Biochemist: Which surface of the target does this 73-residue minibinder cover? The target is a contact-dependent growth inhibition system immunity protein from Alphaproteobacteria.

Target: MSTSNHIDRFKTLQELEGEDWGDPETAETPMIGRVLALRRKPLHTLSDGEVRLAIGQKVSLPYLLELAIERLRLDPLIEGDYYPGDVLSALVHLDEEDWHGKDDLRAELTKLFRKAMKQSTDDAQAFRKSLELPPNGHRMN

Starting binder: MDLNEEVLKEIEELIKKLSKTDDEKEKKRYYYKLIIAIDFIEANGDEESLKKLEEYKEELFKDEEFRKFYKKR

Here is the predicted structure of the unmutated complex.
Amino acid sequence: MSTSNHIDRFKTLQELEGEDWGDPETAETPMIGRVLALRRKPLHTLSDGEVRLAIGQKVSLPYLLELAIERLRLDPLIEGDYYPGDVLSALVHLDEEDWHGKDDLRAELTKLFRKAMKQSTDDAQAFRKSLELPPNGHRMN
Amino acid sequence: MDLNEEVLKEIEELIKKLSKTDDEKEKKRYYYKLIIAIDFIEANGDEESLKKLEEYKEELFKDEEFRKFYKKR
């Protein structure tokens, strides 16, 4: 059963999970450092790039799946750090097990993916919409 | 039509659009859509879909600029 409506967006992943993964300053790689750092940020402040990174590393999926789908509803082609749609691609690479208890979100992802693919005649318009949104897509919170 | 078939048809259509455009911004948008579509089939495709995808990828990877975008993902 989903409890997504009760996730406090002002809390950090560290607070929500009750786990401290360590200090970003001690990270062996920039990527590890980014993961450690984003776990200490309130959810609503996470950039689309941070959301994409954490999903790609399968970090805190019960919380981040909700956040990512929420942002994709506004624009399924949001760009994290690499290209328009890279957040969508990260979600597509998740396994069936990663969606445990989130069947409604997985079904919604399928609809959002179809929307993204069927916009081929409107590619320029979809791109312009992404330019008009705030850089991190946090307008709804 | 199932989603794999929809996505494969979109890949074919994007390849055709690439061959007909000289606008660099349009080409980039088609590249990004192709990357997402390829990712979908690689993650969700059955054996037949993956075989078709490989044929499209062989054609696409002849384009050095596309390889650069694909490599970044």

Structural biologist: It covers a helical patch around target Val92, Phe113 and Met117, plus the loop carrying Tyr83 and Pro84, mainly using its first two helices. All structures and outcomes here are predictions, with no binding measurements behind them.

Biochemist: Each trial modifies the reference, our best binder so far. Glu24Pro and Glu26Ile replace residues without steady target contacts, while Asn44His replaces one grazing target Val92. Is the combination neutral?

Structural biologist: Yes, about neutral in the prediction, so the reference stays. His44 hydrogen-bonds to target Val92's backbone, but binder Ala43 loses contact with that valine, perhaps offsetting the gain.

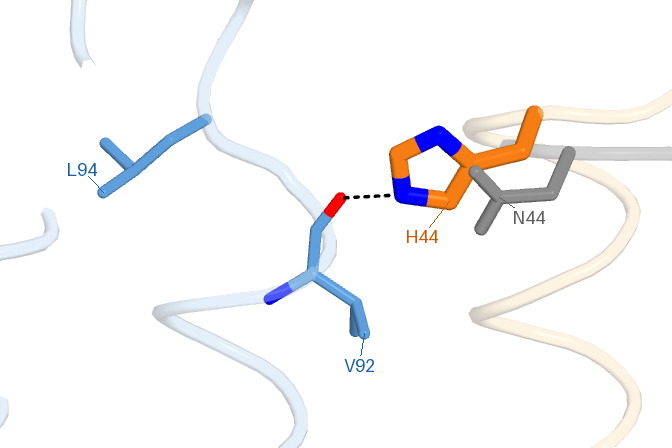
Asn44His, with the old side chain gray, the new one orange, and target Val92 and Leu94 blue. Throughout, dashed lines are the polar contacts of just the one model drawn; a bond that most other predictions lack is treated as absent in the text.

Biochemist: Do Asp2Ser and Glu65Asp, at loop and helix 4 positions without steady contacts, improve or spoil binding?

Structural biologist: Neither, as modelled, and they are dropped. Both positions remain off the interface.

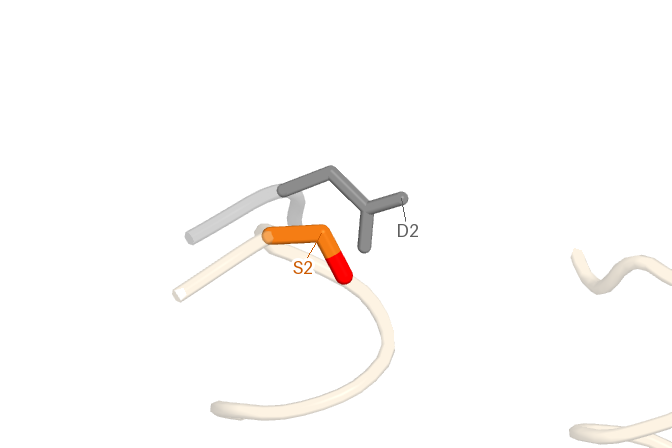
Asp2Ser, with no target residue close enough to draw.

Biochemist: Binder Lys33 hydrogen-bonds to target Ala116's backbone and touches Met117; the binder's terminal Arg73 rests against target Tyr83. Do Lys33Trp and Arg73Trp make a better or worse binder?

Structural biologist: A far worse one, by prediction. No reliable docking emerges; two bulky rings may not fit where flexible chains lay.

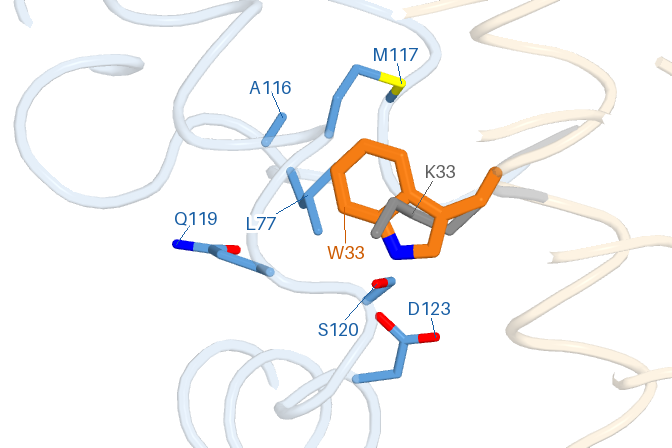
Lys33Trp overlaid on the earlier pose, near target Ala116 and Met117.

Biochemist: In helix 2, binder Phe40 contacts target Val92 and Phe113. Is Phe40Leu, with Asn44His again, likely to hurt?

Structural biologist: No, it should help, and this becomes the reference. Leu40 keeps both contacts, while His44 hydrogen-bonds to target Arg106 and Val92's backbone. Binder Glu10 and Ile36 gain packing, so the smaller leucine may let the helices settle, though neither substitution is tested alone.

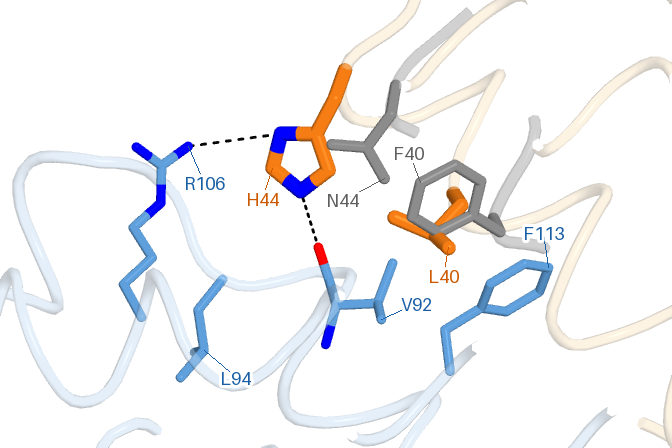
Phe40Leu and Asn44His near target Val92, Arg106 and Phe113.

Biochemist: What is the expected effect of Leu14Phe, where leucine grazes target Met117, with Leu40Phe, against target Val92 and Phe113?

Structural biologist: Diminished binding is expected. Both phenylalanines keep those partners, but the pose shifts, costing binder Glu10 its packing and Lys33 a backbone hydrogen bond. Extra bulk at position 40 may be responsible.

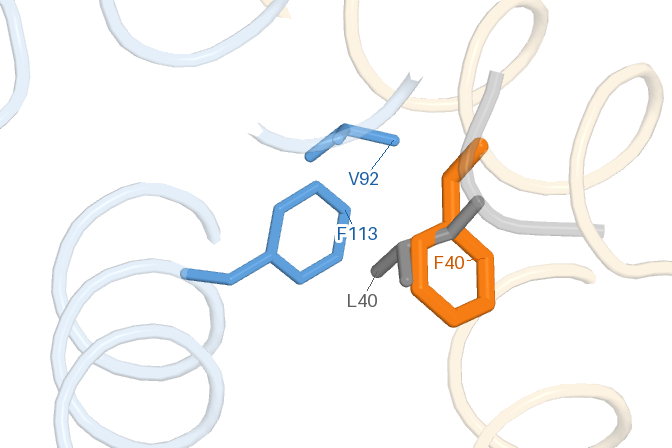
Leu40Phe beside target Val92 and Phe113.

Biochemist: Binder Tyr32 lies against target Tyr83 and Pro84, and binder Ala37 against target Phe113. Do Tyr32Trp and Ala37Leu sacrifice binding strength?

Structural biologist: Yes, predicted strength falls sharply. The binder's placement becomes uncertain, possibly because enlarging both residues crowds helix 2's contact face.

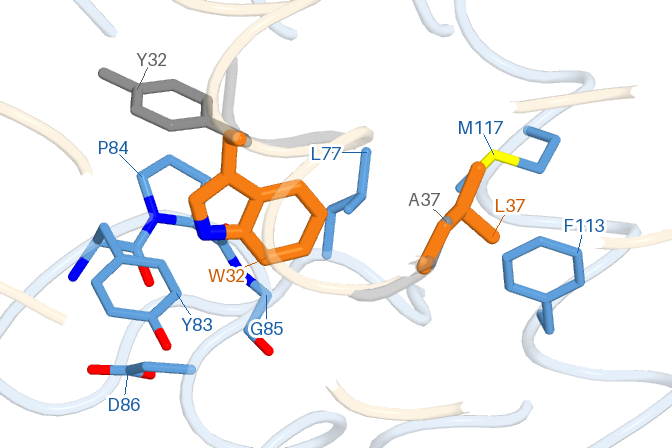
Tyr32Trp and Ala37Leu overlaid on the earlier pose, near target Tyr83, Pro84 and Phe113.

Biochemist: Binder Asp39 hydrogen-bonds to target Ser89 and touches His93, while binder Leu40 covers target Val92 and Phe113. Is Asp39Tyr with Leu40Glu neutral?

Structural biologist: No, it is predicted to be very detrimental, leaving no dependable pose. Burying a charge against hydrophobic residues is probably costly, and tyrosine may be too long to replace aspartate.

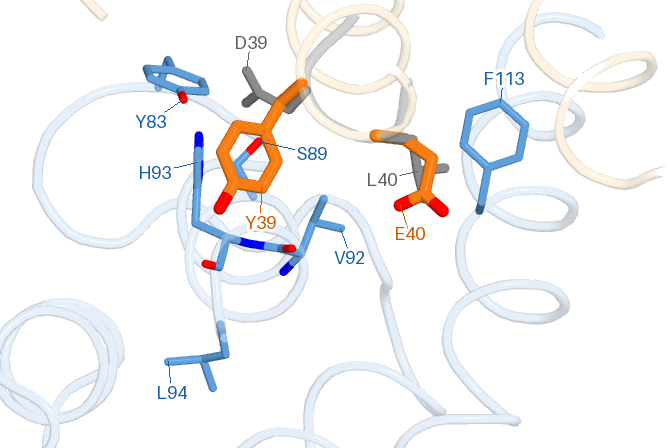
Asp39Tyr and Leu40Glu overlaid on the earlier pose, near target Ser89, Val92 and Phe113.

Biochemist: In helix 1, binder Glu10 touches target Phe113 and Met117; binder Leu18 and Glu24 lack steady contacts. Do Glu10Leu, Leu18Val and Glu24Pro improve or spoil binding?

Structural biologist: They improve predicted binding, and all enter the reference. Only Leu10 contacts the target, keeping glutamate's partners. Leucine plausibly suits that nonpolar surface better, although its contribution is not isolated.

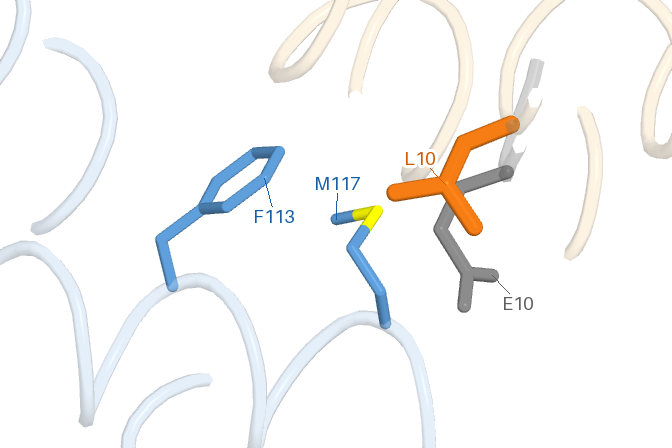
Glu10Leu beside target Phe113 and Met117.

Biochemist: Binder Glu6 forms a salt bridge with target Arg114, and binder Ile36 nestles among target Gly85, Leu88, Phe113 and Met117. Better or worse with Glu6Asp and Ile36Phe?

Structural biologist: Far worse in the model, without a trustworthy pose. Phenylalanine may overfill that hollow, and the shorter aspartate may struggle to reach the arginine.

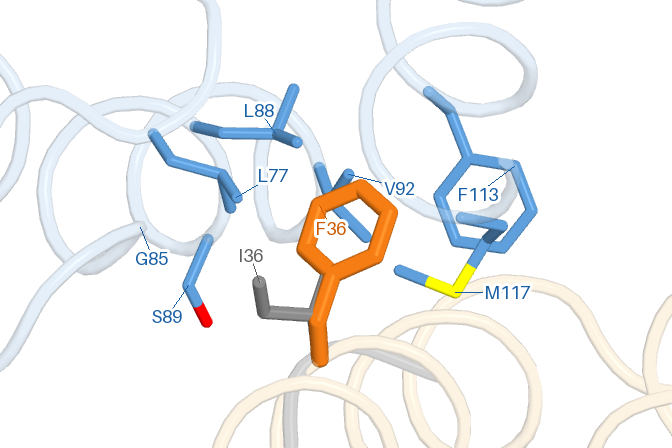
Ile36Phe overlaid on the earlier pose, among target Gly85, Leu88, Phe113 and Met117.

Biochemist: Binder Lys72 brushes target Tyr82, and binder Arg73 leans on target Tyr83. Are Lys72Leu and Arg73Tyr likely to hurt?

Structural biologist: Yes, they are predicted to hurt badly. No convincing complex forms, which such modest original contacts do not readily explain.

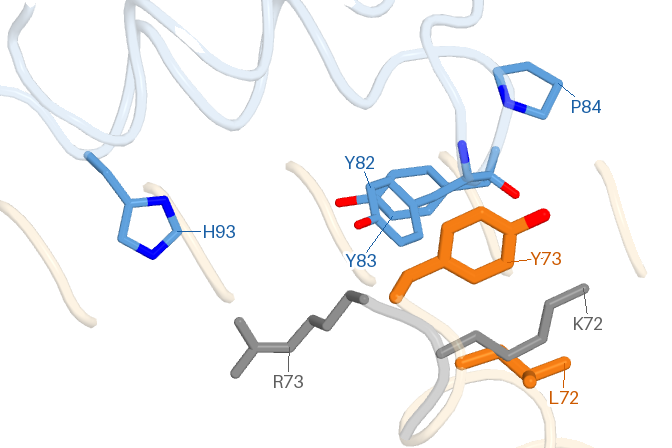
Lys72Leu and Arg73Tyr overlaid on the earlier pose, near target Tyr82 and Tyr83.

Biochemist: What should we expect from Leu3Ile, Asp39Pro and Arg73Asp, whose original residues contact target Thr110, Ser89 with His93, and Tyr83, respectively?

Structural biologist: Greatly diminished binding is expected, with no settled pose. Proline could distort helix 2 while removing a hydrogen bond, and the terminal charge reversal may contribute.

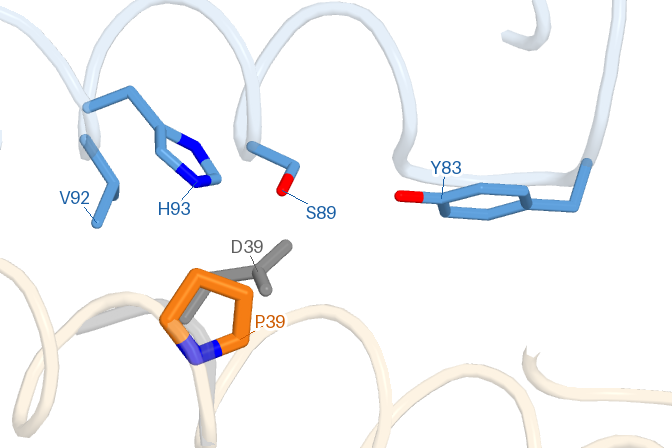
Asp39Pro overlaid on the earlier pose, near target Ser89 and His93.

Biochemist: Binder Tyr32 meets the target's Tyr83 loop, while binder Leu40 and His44 both engage target Val92. Do Tyr32Phe, Leu40Phe and His44Phe sacrifice strength?

Structural biologist: Yes, a great deal of predicted strength. Phe32 keeps its partners, but Phe40 trades target Val92 for Thr110, and Phe44 rests on target Arg106 without histidine's backbone hydrogen bond. Losing hold of that valine may matter.

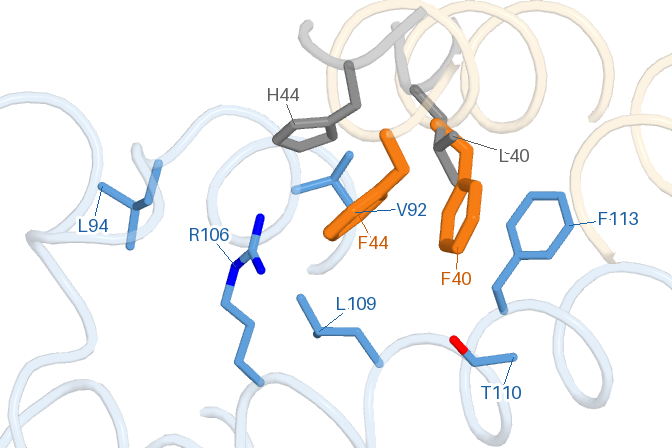
Leu40Phe and His44Phe near target Val92, Arg106, Thr110 and Phe113.

Biochemist: Binder Arg29 skims target Thr121, and binder Ala37 touches target Phe113. Is Arg29Ile with Ala37Gly neutral?

Structural biologist: No, it is strongly detrimental as computed. Ile29 has no steady contact, Gly37 hardly reaches the target, and binder Leu10 loses target Phe113. Glycine may also loosen the helix.

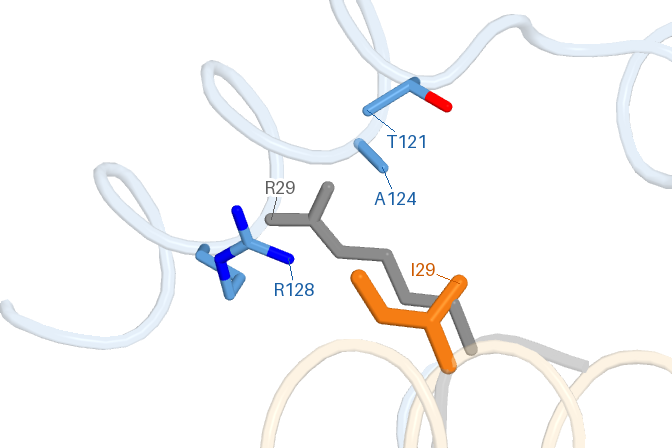
Arg29Ile near target Thr121, Ala124 and Arg128.

Biochemist: Do Ile35Tyr, where isoleucine meets target Tyr83, and Lys72Arg, where lysine brushes target Tyr82, improve or spoil binding?

Structural biologist: They spoil predicted binding. Tyr35 keeps the same partner and Arg72 loses only a marginal touch, so the contacts offer little explanation.

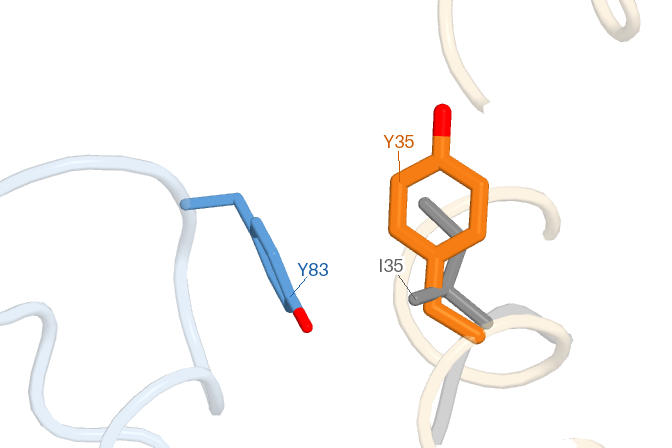
Ile35Tyr beside target Tyr83.

Biochemist: Binder Glu26 has no steady partner, and binder Ile36 occupies the hollow beside target Gly85. Do Glu26Ile and Ile36Val make a better or worse binder?

Structural biologist: A better one, by prediction, and both join the reference. Ile26 reaches target Asp123, while Val36 retains target Gly85, Leu88 and Phe113. Valine may fit more easily; Glu26Ile appeared in a neutral combination earlier, but could contribute here.

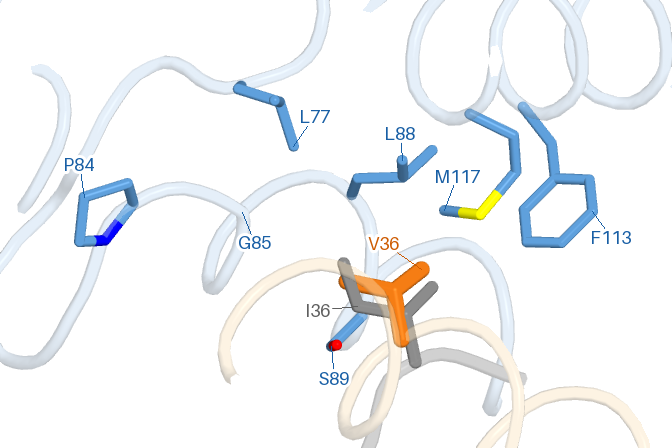
Ile36Val among target Gly85, Leu88, Phe113 and Met117.

Biochemist: Are Glu6Trp, at the salt bridge to target Arg114, and Val36Trp, in that same hollow, likely to hurt?

Structural biologist: Yes, severely, according to the model, which cannot place the binder reliably. Tryptophan cannot form the salt bridge and probably overfills the hollow.

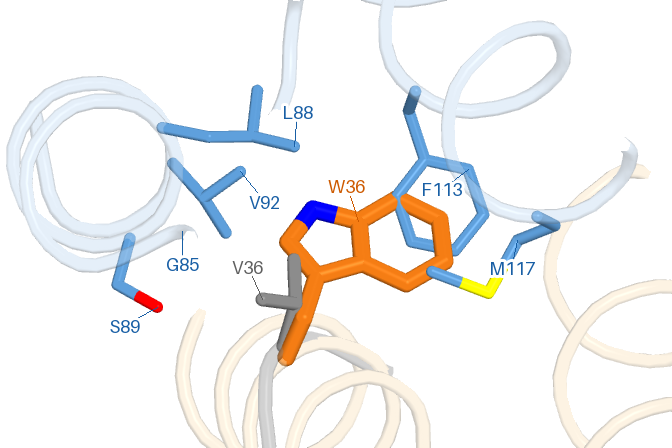
Val36Trp overlaid on the earlier pose, among target Gly85, Leu88 and Phe113.

Biochemist: What is expected from Asp39Asn, where aspartate meets target Ser89 and His93, with Arg73Lys, against target Tyr83?

Structural biologist: Much weaker predicted binding. Asn39 keeps the hydrogen bond but loses target His93, and Lys73 keeps its partner. Aspartate's charge or arginine's flat guanidinium may matter, though the contacts hardly explain so large a drop.

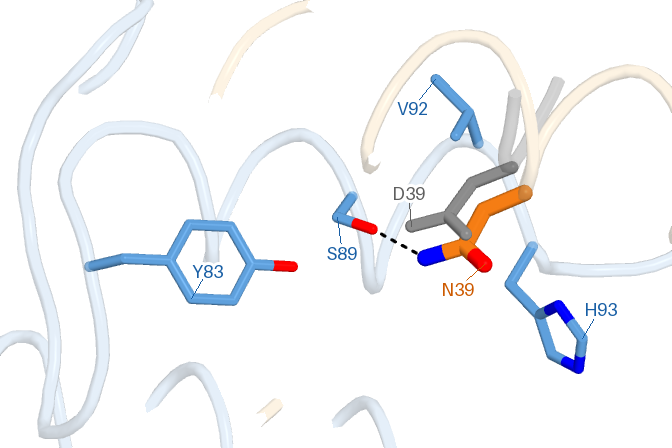
Asp39Asn near target Ser89 and His93.

Biochemist: Binder Leu14 grazes target Met117, and binder Tyr32 now rests on target Pro84. Do Leu14Phe and Tyr32Ser sacrifice strength?

Structural biologist: No, predicted strength improves, and both are kept. Phe14 packs against target Met117, Ser32 adds a hydrogen bond to target Pro84's backbone, and binder Phe69 gains target Tyr83. Serine may give that loop room. Leu14Phe's earlier setback may therefore reflect the accompanying Leu40Phe.

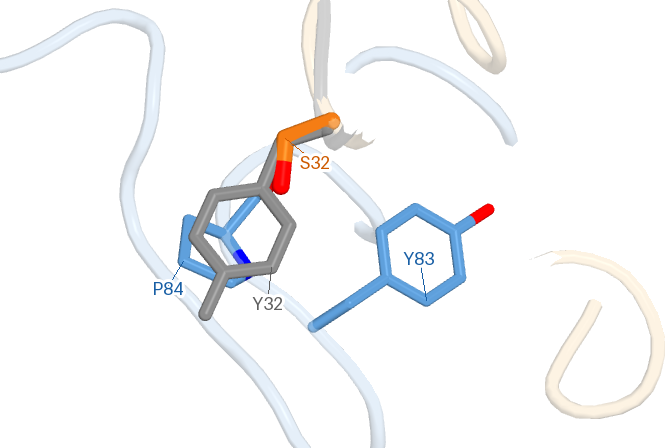
Tyr32Ser near target Tyr83 and Pro84, with the old binder overlaid on the new pose.

Biochemist: Which design is best overall?

Structural biologist: This one, predicted to be far better than the start, with a confidently modelled interface. It carries Glu10Leu, Leu14Phe, Leu18Val, Glu24Pro, Glu26Ile, Tyr32Ser, Ile36Val, Phe40Leu and Asn44His.

Final binder: MDLNEEVLKLIEEFIKKVSKTDDPKIKKRYYSKLIVAIDLIEAHGDEESLKKLEEYKEELFKDEEFRKFYKKR

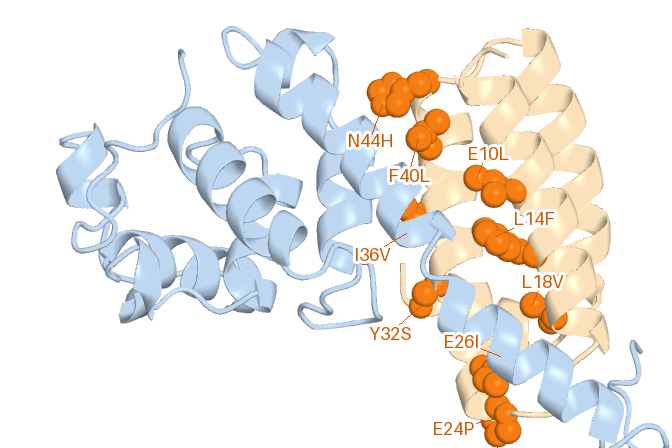
The final complex, target pale blue and binder pale orange, with side chains changed from the start as orange spheres.

Biochemist: What does this target want from a binder?

Structural biologist: The predictions favor hydrophobic side chains over target Val92, Phe113 and Met117: binder Val7, Leu10 and Phe14 on helix 1, and compact Val36 and Leu40 on helix 2. Around them, binder Ser32, Lys33 and His44 hydrogen-bond to the target backbone, and binder Asp39 to target Ser89. Binder Glu6 and Arg29 pair with target Arg114 and Asp122, while binder Ile35, Phe69 and Arg73 surround target Tyr83.

Because substitutions come in groups, individual blame is uncertain. Still, the predictions disfavor aromatic rings at binder positions 36 and 40, a charge at 40, glycine or proline within helix 2's contact face, and replacing Asp39 or Arg73, even with similar residues.